Nanobody mutations against a DUF3144 domain-containing protein

The target is a DUF3144 domain-containing protein from Gammaproteobacteria: MSEEKQKTPFFDLADRYINLANELAQKEGTADAGTALRYAAARYNTFEASLSTKDLSGDHEKMIDMLCDDFREMLKVNMKDYIQRIAANN

The starting nanobody, numbered sequentially along its chain as the target is: EVQLVESGGGLVQTGGSLRLSCTASGSISKFLVMGWYRQVPGTQYELVAGINRLGLTNYEDSVKGRFTISRDNAKNTLYLQMNSLKPEDTGMYYCAGEYVSNREASWGQGTQVTVSS

Predicted structure:
């Protein structure tokens, strides 16, 4: 089957954000770039939440919980990957 | 590890309607993003419609106003309602998504949609 079946635009889009963060870290310092990225994600996810409901005030706590749970799981997966990479390269 | 299975394809006349379903072996609510893709064999997959965890949707220009993506967490199912079908909508339709614990997309095996003149 073609390579296209195994790809969606999701990870390519994520890589574009990561590449920008790397560029900014060279100019602004690693701590500022990474922290700004976390803030930008929070702000943009809030914007998306505001578009997805007619009652943001009533829905916001469960939306926050969902987004935080997702981020927690994404961190776990990426931490596992980095631990394995470090072990394999030693 | 999470399997996706599509159904609801078939042969339909121009102007007709079909509803595609996609069920997951794991909880559909744990997909970060899901979408419907279509392909004529030998070509690249084309995103038809997408939906994220917040329920925000996006559509390919050629299907806007005709197709509606939705998901029903209680039934563990992603849907694509296809109205006003045209011959150019013919293709193999796949659901795909990024499960929260996975680093790769999950893909179904596809369901054929054929729209006759």
């Amino acid at each position: 089957m073609s390579e296209e079946k195994q790809k969606t635009p999701f990870f390519d889009l994520a890589d574009r954000y990561i590449n920008l963060a790397n560029e900014l870290a060279q100019k602004e310092g690693t701590a500022d770039a990474g922290t700004a990225l976390r803030y930008a994600a929070a702000r943009y996810n809030t914007f998306e939440a505001s578009l997805s409901t007619k009652d943001l005030s009533g829905d916001h706590e469960k939306m926050i919980d969902m987004l935080c749970d997702d981020f927690r799981e994404m961190l776990k997966v990426n931490m596992k990957d980095y631990i394995q990479r470090i072990a394999a390269n030693n | 590890e999470v399997q996706l299975v599509e159904s609801g394809g078939g042969l339909v006349q121009t102007g007709g309607s079909l509803r595609l379903s996609c069920t997951a072996s794991g909880s559909i609510s744990k997909f970060l993003v899901m979408g419907w893709y279509r392909q004529v064999p030998g070509t690249q997959y084309e995103l038809v419609a997408g939906i994220n965890r917040l329920g925000l949707t996006n559509y390919e220009d050629s299907v806007k106003g005709r197709f509606t993506i939705s998901r029903d967490n209680a039934k563990n199912t992603l849907y694509l309602q296809m109205n006003s079908l045209k011959p150019e909508d013919t293709g193999m339709y796949y659901c795909a998504g990024e499960y929260v614990s996975n680093r790769e997309a999950s893909w179904g095996q596809g369901t054929q949609v054929t729209v006759s003149s």

All structures and binding effects described here are computed predictions, not laboratory measurements.

Would Leu56→Gly help or hurt the nanobody's interaction with the target? Hurt, the prediction says. In the starting design, our first parent, Leu56 of CDR2 lies against the target's helical residues Glu48, Leu51 and Ser52. Glycine has no side chain to cover that surface and makes the backbone more flexible. Either could explain why this candidate finds no reliable docking position.

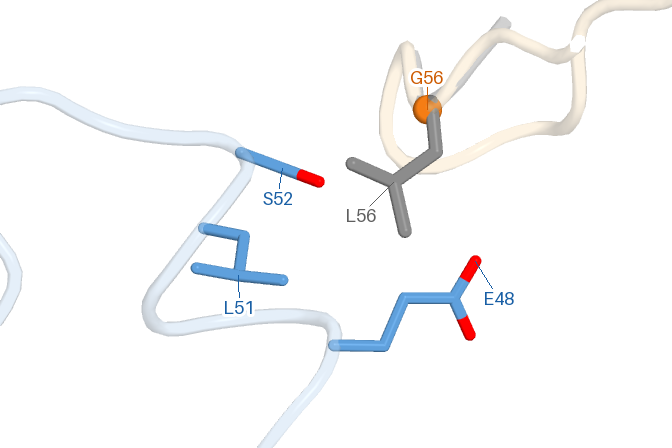
Leu56→Gly beside target Glu48, Leu51 and Ser52, with the old side chain in gray, the new residue in orange and the target's residues in blue. These views use one predicted model apiece and draw its polar contacts as dashes; the text goes by what most predictions agree on, which may be fewer bonds.

What is the net effect on binding when the parent is given Arg53→Ile/Leu56→Met/Arg103→Ile? A predicted net loss. In the parent, Arg53 of CDR2 forms a salt bridge with target Asp70, Arg103 of CDR3 forms one with Asp81, and Leu56 covers the patch around Leu51. Isoleucine cannot pair with an acid, and the candidate's placement becomes uncertain. With the mutations made together, none can be singled out.

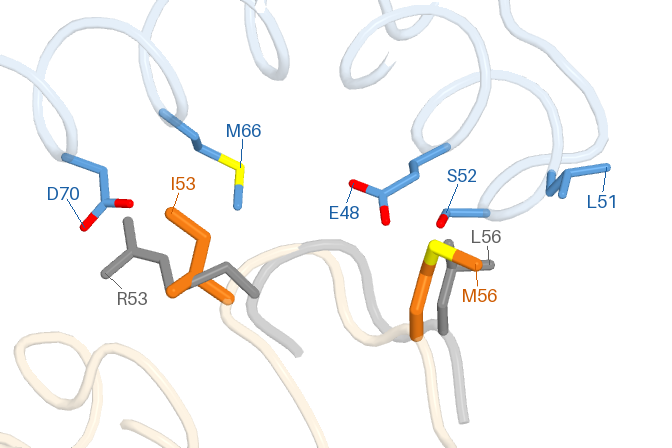
Arg53→Ile and Leu56→Met, with target Glu48, Leu51, Ser52, Met66 and Asp70.

Could you tell me whether Arg103→Asn improves affinity? No, predicted affinity is about steady. The arginine touches target Val77 and pairs with Asp81, but also sits near the like charge of Arg85. Asparagine gives all this up and only grazes target Phe11, while the nanobody's Leu32 gains contact with Phe10. Relief from repulsion may offset the lost salt bridge. The parent is kept.

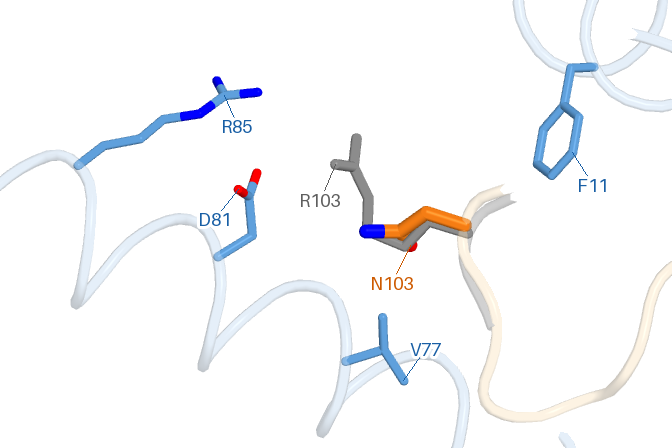
Arg103→Asn, with target Phe11, Val77, Asp81 and Arg85.

Would Arg53→Ile on its own help or hurt? It is predicted to hurt. Arginine rests against target Met66 while its charged tip pairs with Asp70. Isoleucine could suit the methionine but offers the aspartate nothing, and no dependable binding arrangement emerges. This mutation is thus enough to cause a loss without changes at 56 and 103.

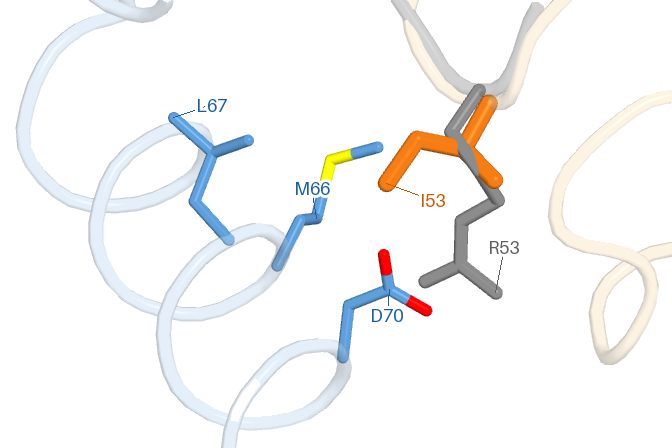
Arg53→Ile, with target Met66, Leu67 and Asp70.

What does Arg53→Tyr do to binding overall? The computed result is a net loss. Tyrosine has a ring that might lie on target Met66 and a hydroxyl that could hydrogen bond to Asp70, yet the complex cannot be modelled with confidence. A rigid, neutral side chain seems a poor substitute for a flexible, charged one here.

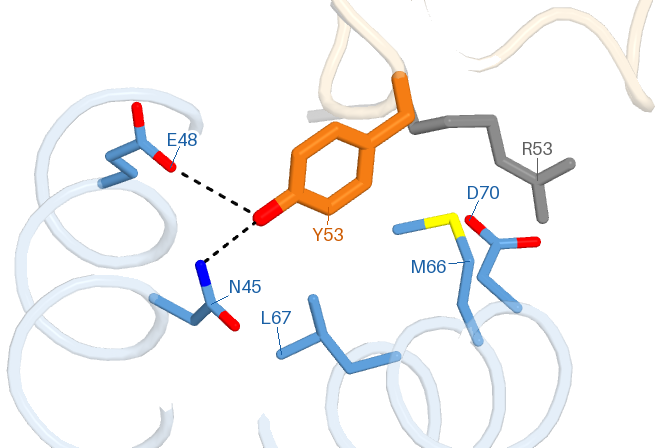
Arg53→Tyr, with target Asn45, Glu48, Met66, Leu67 and Asp70.

Does Arg53→Gln improve affinity? No, modelled affinity drops. Glutamine is flexible and polar, but it is shorter than arginine and cannot form the salt bridge with target Asp70. The docking is again uncertain. Aliphatic, aromatic and polar replacements have now all fared worse, which points to the positive charge they lack.

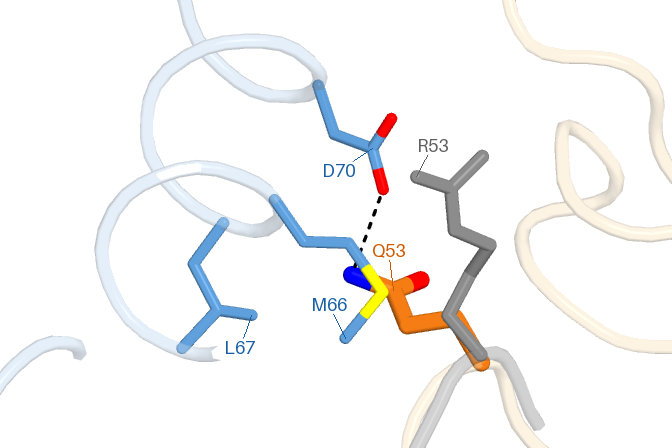
Arg53→Gln, with target Met66, Leu67 and Asp70.

Would Glu98→Ile help or hurt the interaction? Help, according to the prediction. Glu98 in CDR3 hydrogen bonds to target Thr8, but also presses against Phe10 and Phe11, an oily setting for a charged group. Isoleucine gives up the hydrogen bond and keeps contact with both rings, probably sparing the cost of stripping water from a carboxylate. The gain comes even though framework Tyr37 loses contact with target Thr8, and Trp107 with Lys5. This candidate becomes the parent.

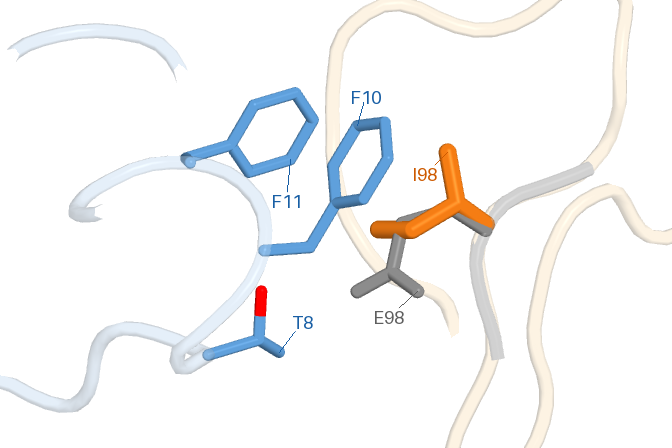
Glu98→Ile, with target Thr8, Phe10 and Phe11.

What is the net effect of Val33→Ile on the new parent? Essentially none is predicted. Valine at this CDR1 position sits against target Phe10, and isoleucine does the same. The extra carbon finds no new partner, so either branched hydrophobic residue appears adequate. Val33 stays.

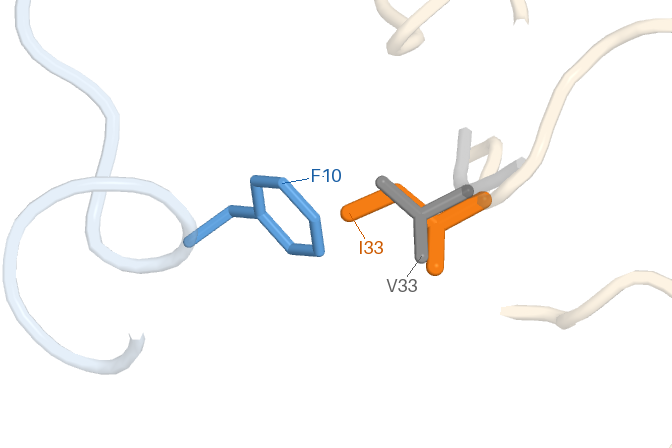
Val33→Ile, with target Phe10.

Can you say whether Leu32→His/Val33→Tyr/Ile98→Arg raises affinity? No, predicted affinity falls sharply. The parent's Leu32 lies on target Asp70 and Met74, Val33 on Phe10, and Ile98 on Phe10 and Phe11. Larger, more polar side chains now face this mostly hydrophobic surface, and the nanobody has no convincing placement. Crowding and buried charge are plausible causes, though each mutation's share is unknown.

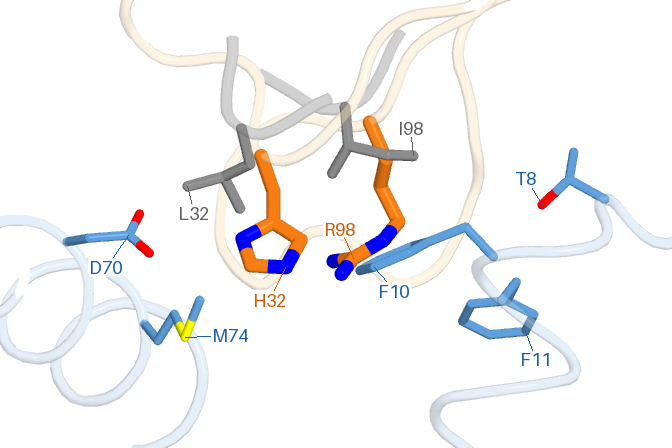
Leu32→His and Ile98→Arg, with target Thr8, Phe10, Phe11, Asp70 and Met74.

Would Asn52→Arg/Arg53→Ser/Ile98→Tyr help or hurt? Hurt badly, in the prediction. The nanobody's Asn52 only brushes target Glu48. Putting arginine there and serine at 53 moves the positive charge away from the position that pairs with Asp70, while tyrosine brings a bulky ring to the target's Phe10 and Phe11. No trustworthy complex results. The loss fits the earlier changes at 53, but cannot be assigned to that position alone.

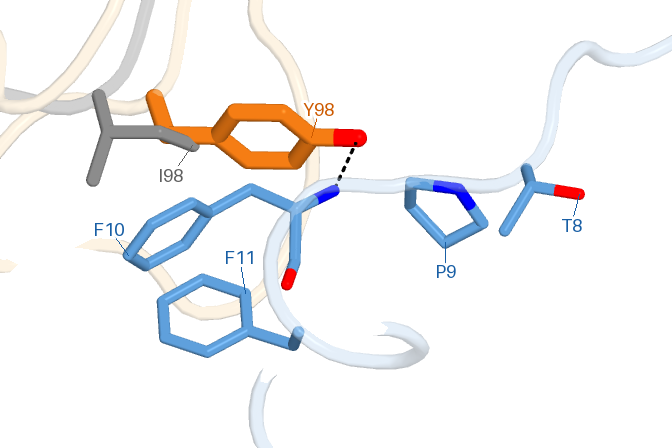
Ile98→Tyr, with target Thr8, Pro9, Phe10 and Phe11.

What happens to binding on balance with Leu54→Thr? A net loss is expected. Leu54 in CDR2 nestles against target Glu48 and Met66. Threonine trades that packing for hydrogen bonds to target Ser52, including one through the backbone, and the neighboring Leu56 loses touch with that serine. Hydrophobic coverage seems worth more here than polar bonds that water could also supply.

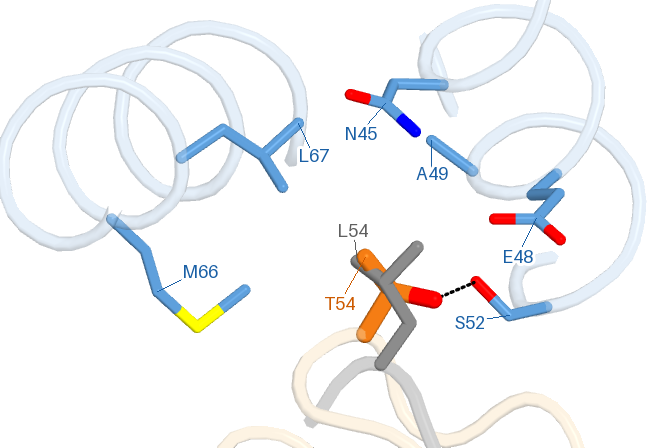
Leu54→Thr, with target Asn45, Glu48, Ala49, Ser52, Met66 and Leu67.

Is affinity improved by Ser101→Ile? No, computed affinity drops. Ser101 in CDR3 just skims target Val77, and the larger isoleucine makes only glancing contact with Val77 and Glu73. Elsewhere, the nanobody's Leu54 gains contact with target Leu67 and Ala105 with Thr8, while Leu56 leaves Ser52. These shifts do not clearly explain the loss, though a greasy side chain with little to bury against may be a liability.

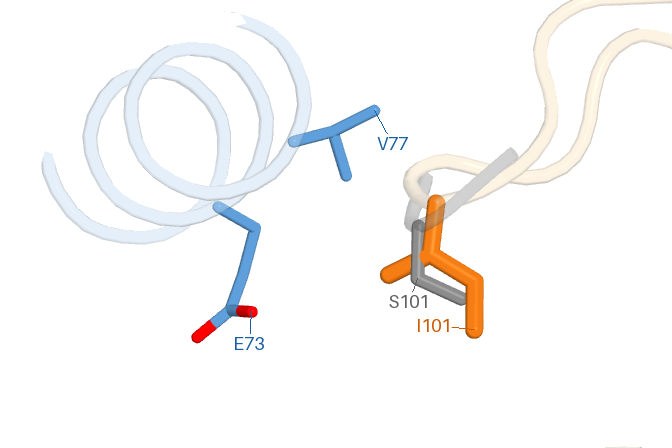
Ser101→Ile, with target Glu73 and Val77.

Would Ile98→Phe help or hurt? The prediction is that it hurts. Phenylalanine keeps isoleucine's contacts with target Phe10 and Phe11 and extends to Thr8 and Pro9, while the nanobody's Leu32 also reaches Phe10. However, Arg103 stops packing against target Val77 and Asp81, turning to Phe11 and a salt bridge with Asp15, and Leu56 loses Ser52. The ring may be too bulky to fit without disturbing its neighbors, so touching more of the target need not mean fitting it better.

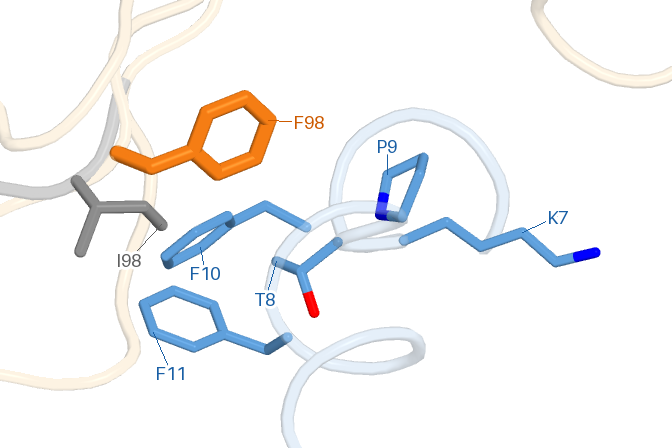
Ile98→Phe, with target Lys7, Thr8, Pro9, Phe10 and Phe11.

What is the net effect of Tyr99→His/Asn102→Tyr/Glu104→Ser? A predicted net gain, which the contacts do little to explain. All three lie in CDR3. Position 99 has no consistent target contact before or after, and position 102 loses a faint touch on target Val77. Ser104 grazes target Gln6 and Phe11, where glutamate grazed only Phe11. A change in loop shape or charge could be responsible, but no single mutation can be credited. All three pass into the new parent.

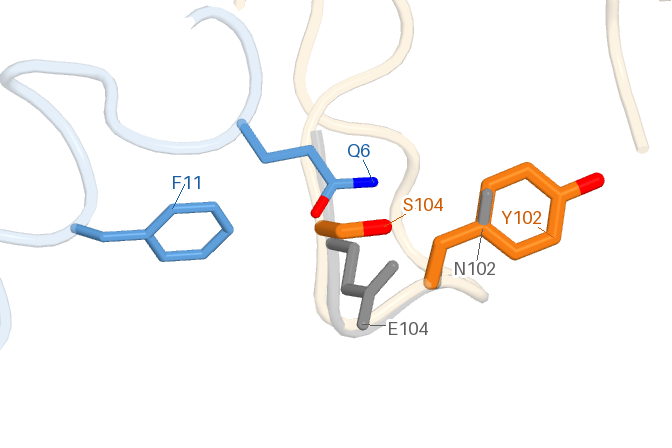
Asn102→Tyr and Glu104→Ser, with target Gln6 and Phe11.

Could you tell me whether Leu32→Ser improves affinity? No, modelled affinity drops steeply. Leu32 in CDR1 rests on Asp70 and Met74, a turn apart on a target helix. Small, polar serine probably leaves the methionine uncovered, and the docking becomes unreliable. So large a loss from one mutation suggests that this leucine anchors the interface.

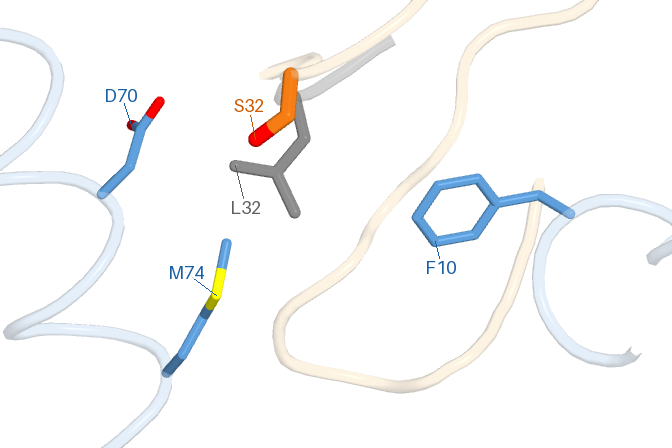
Leu32→Ser, with target Phe10, Asp70 and Met74.

Would Arg53→Lys help or hurt? Neither, really, as predicted. Lysine preserves both the contact with target Met66 and the salt bridge to Asp70, and also packs against that aspartate. Set beside isoleucine, tyrosine and glutamine, it supports the inference that this position needs a positive charge on a long, flexible stem. The parent keeps Arg53.

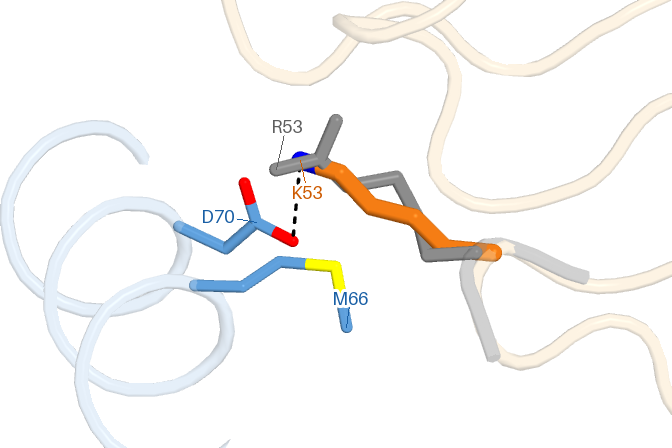
Arg53→Lys, with target Met66 and Asp70.

Where does Ala105→Asp leave binding overall? With a net gain, by the prediction. Ala105 in CDR3 makes only light contact with target Gln6, Thr8 and Phe11. Aspartate settles against Thr8 and hydrogen bonds to both its side chain and its backbone, while framework Tyr45 and Trp107 gain contact with target Gln6. A loop leaves backbone groups free for such bonds, so the short carboxylate plausibly steadies this stretch of the target. This candidate becomes the parent.

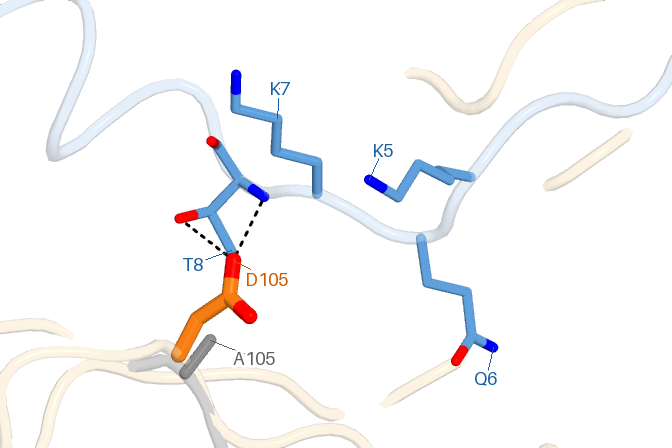
Ala105→Asp, with target Lys5, Gln6, Lys7 and Thr8.

Does Leu56→Ile improve affinity? No, expected affinity is about the same. In this parent, Leu56 lies against target Glu48 and Leu51. Isoleucine keeps those contacts and adds Ser52, and framework Tyr94 picks up target Gln6, with no clear benefit. Given the loss with glycine, hydrophobic bulk seems to matter more here than exact branching. Leu56 stays.

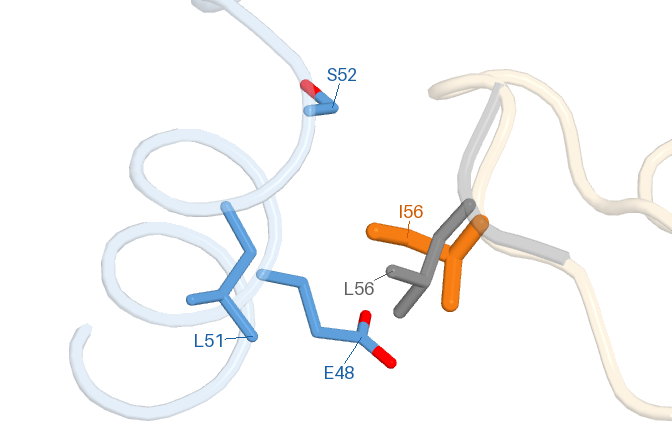
Leu56→Ile, with target Glu48, Leu51 and Ser52.

Which design comes out best overall? The one carrying Glu98→Ile/Tyr99→His/Asn102→Tyr/Glu104→Ser/Ala105→Asp, all in CDR3. It is predicted to bind far better than the starting nanobody, although confidence in its modelled interface is only moderate.

Its sequence is: EVQLVESGGGLVQTGGSLRLSCTASGSISKFLVMGWYRQVPGTQYELVAGINRLGLTNYEDSVKGRFTISRDNAKNTLYLQMNSLKPEDTGMYYCAGIHVSYRSDSWGQGTQVTVSS

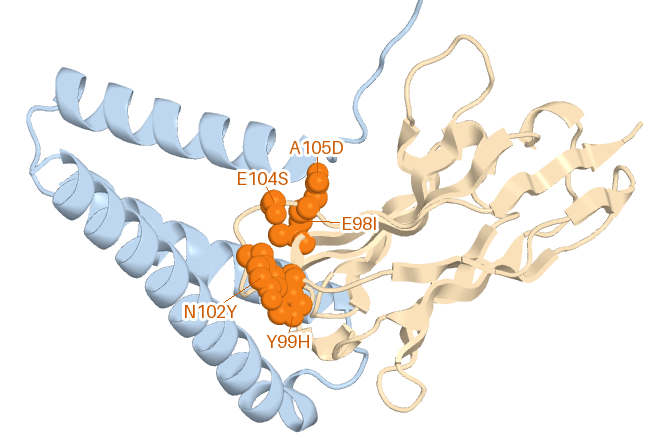
The whole final complex, with the target in pale blue, the nanobody in pale orange and the side chains that differ from the start as orange spheres.

What does this target want from a binder? The predictions favor aliphatic side chains on its hydrophobic patches: the nanobody's Leu32 against target Met74, Leu54 against Met66 and its neighbors, leucine or isoleucine at 56 against Leu51, valine or isoleucine at 33 against Phe10, and Ile98 against Phe10 and Phe11. They also favor well-placed charges, with arginine or lysine at 53 for target Asp70 and aspartate at 105 for Thr8. The salt bridge from Arg103 to target Asp81 appears dispensable. His99, Tyr102 and Ser104 are supported only as a set.

The predictions argue against neutral residues at 53, small replacements for the leucines at 32, 54 and 56, and glutamate or a bulky ring at 98. They also favor serine over isoleucine at 101, where the final design's Ser101 hydrogen bonds to target Glu73. Throughout, they reward a side chain that suits the size and chemistry of its surroundings more than one that simply adds contacts.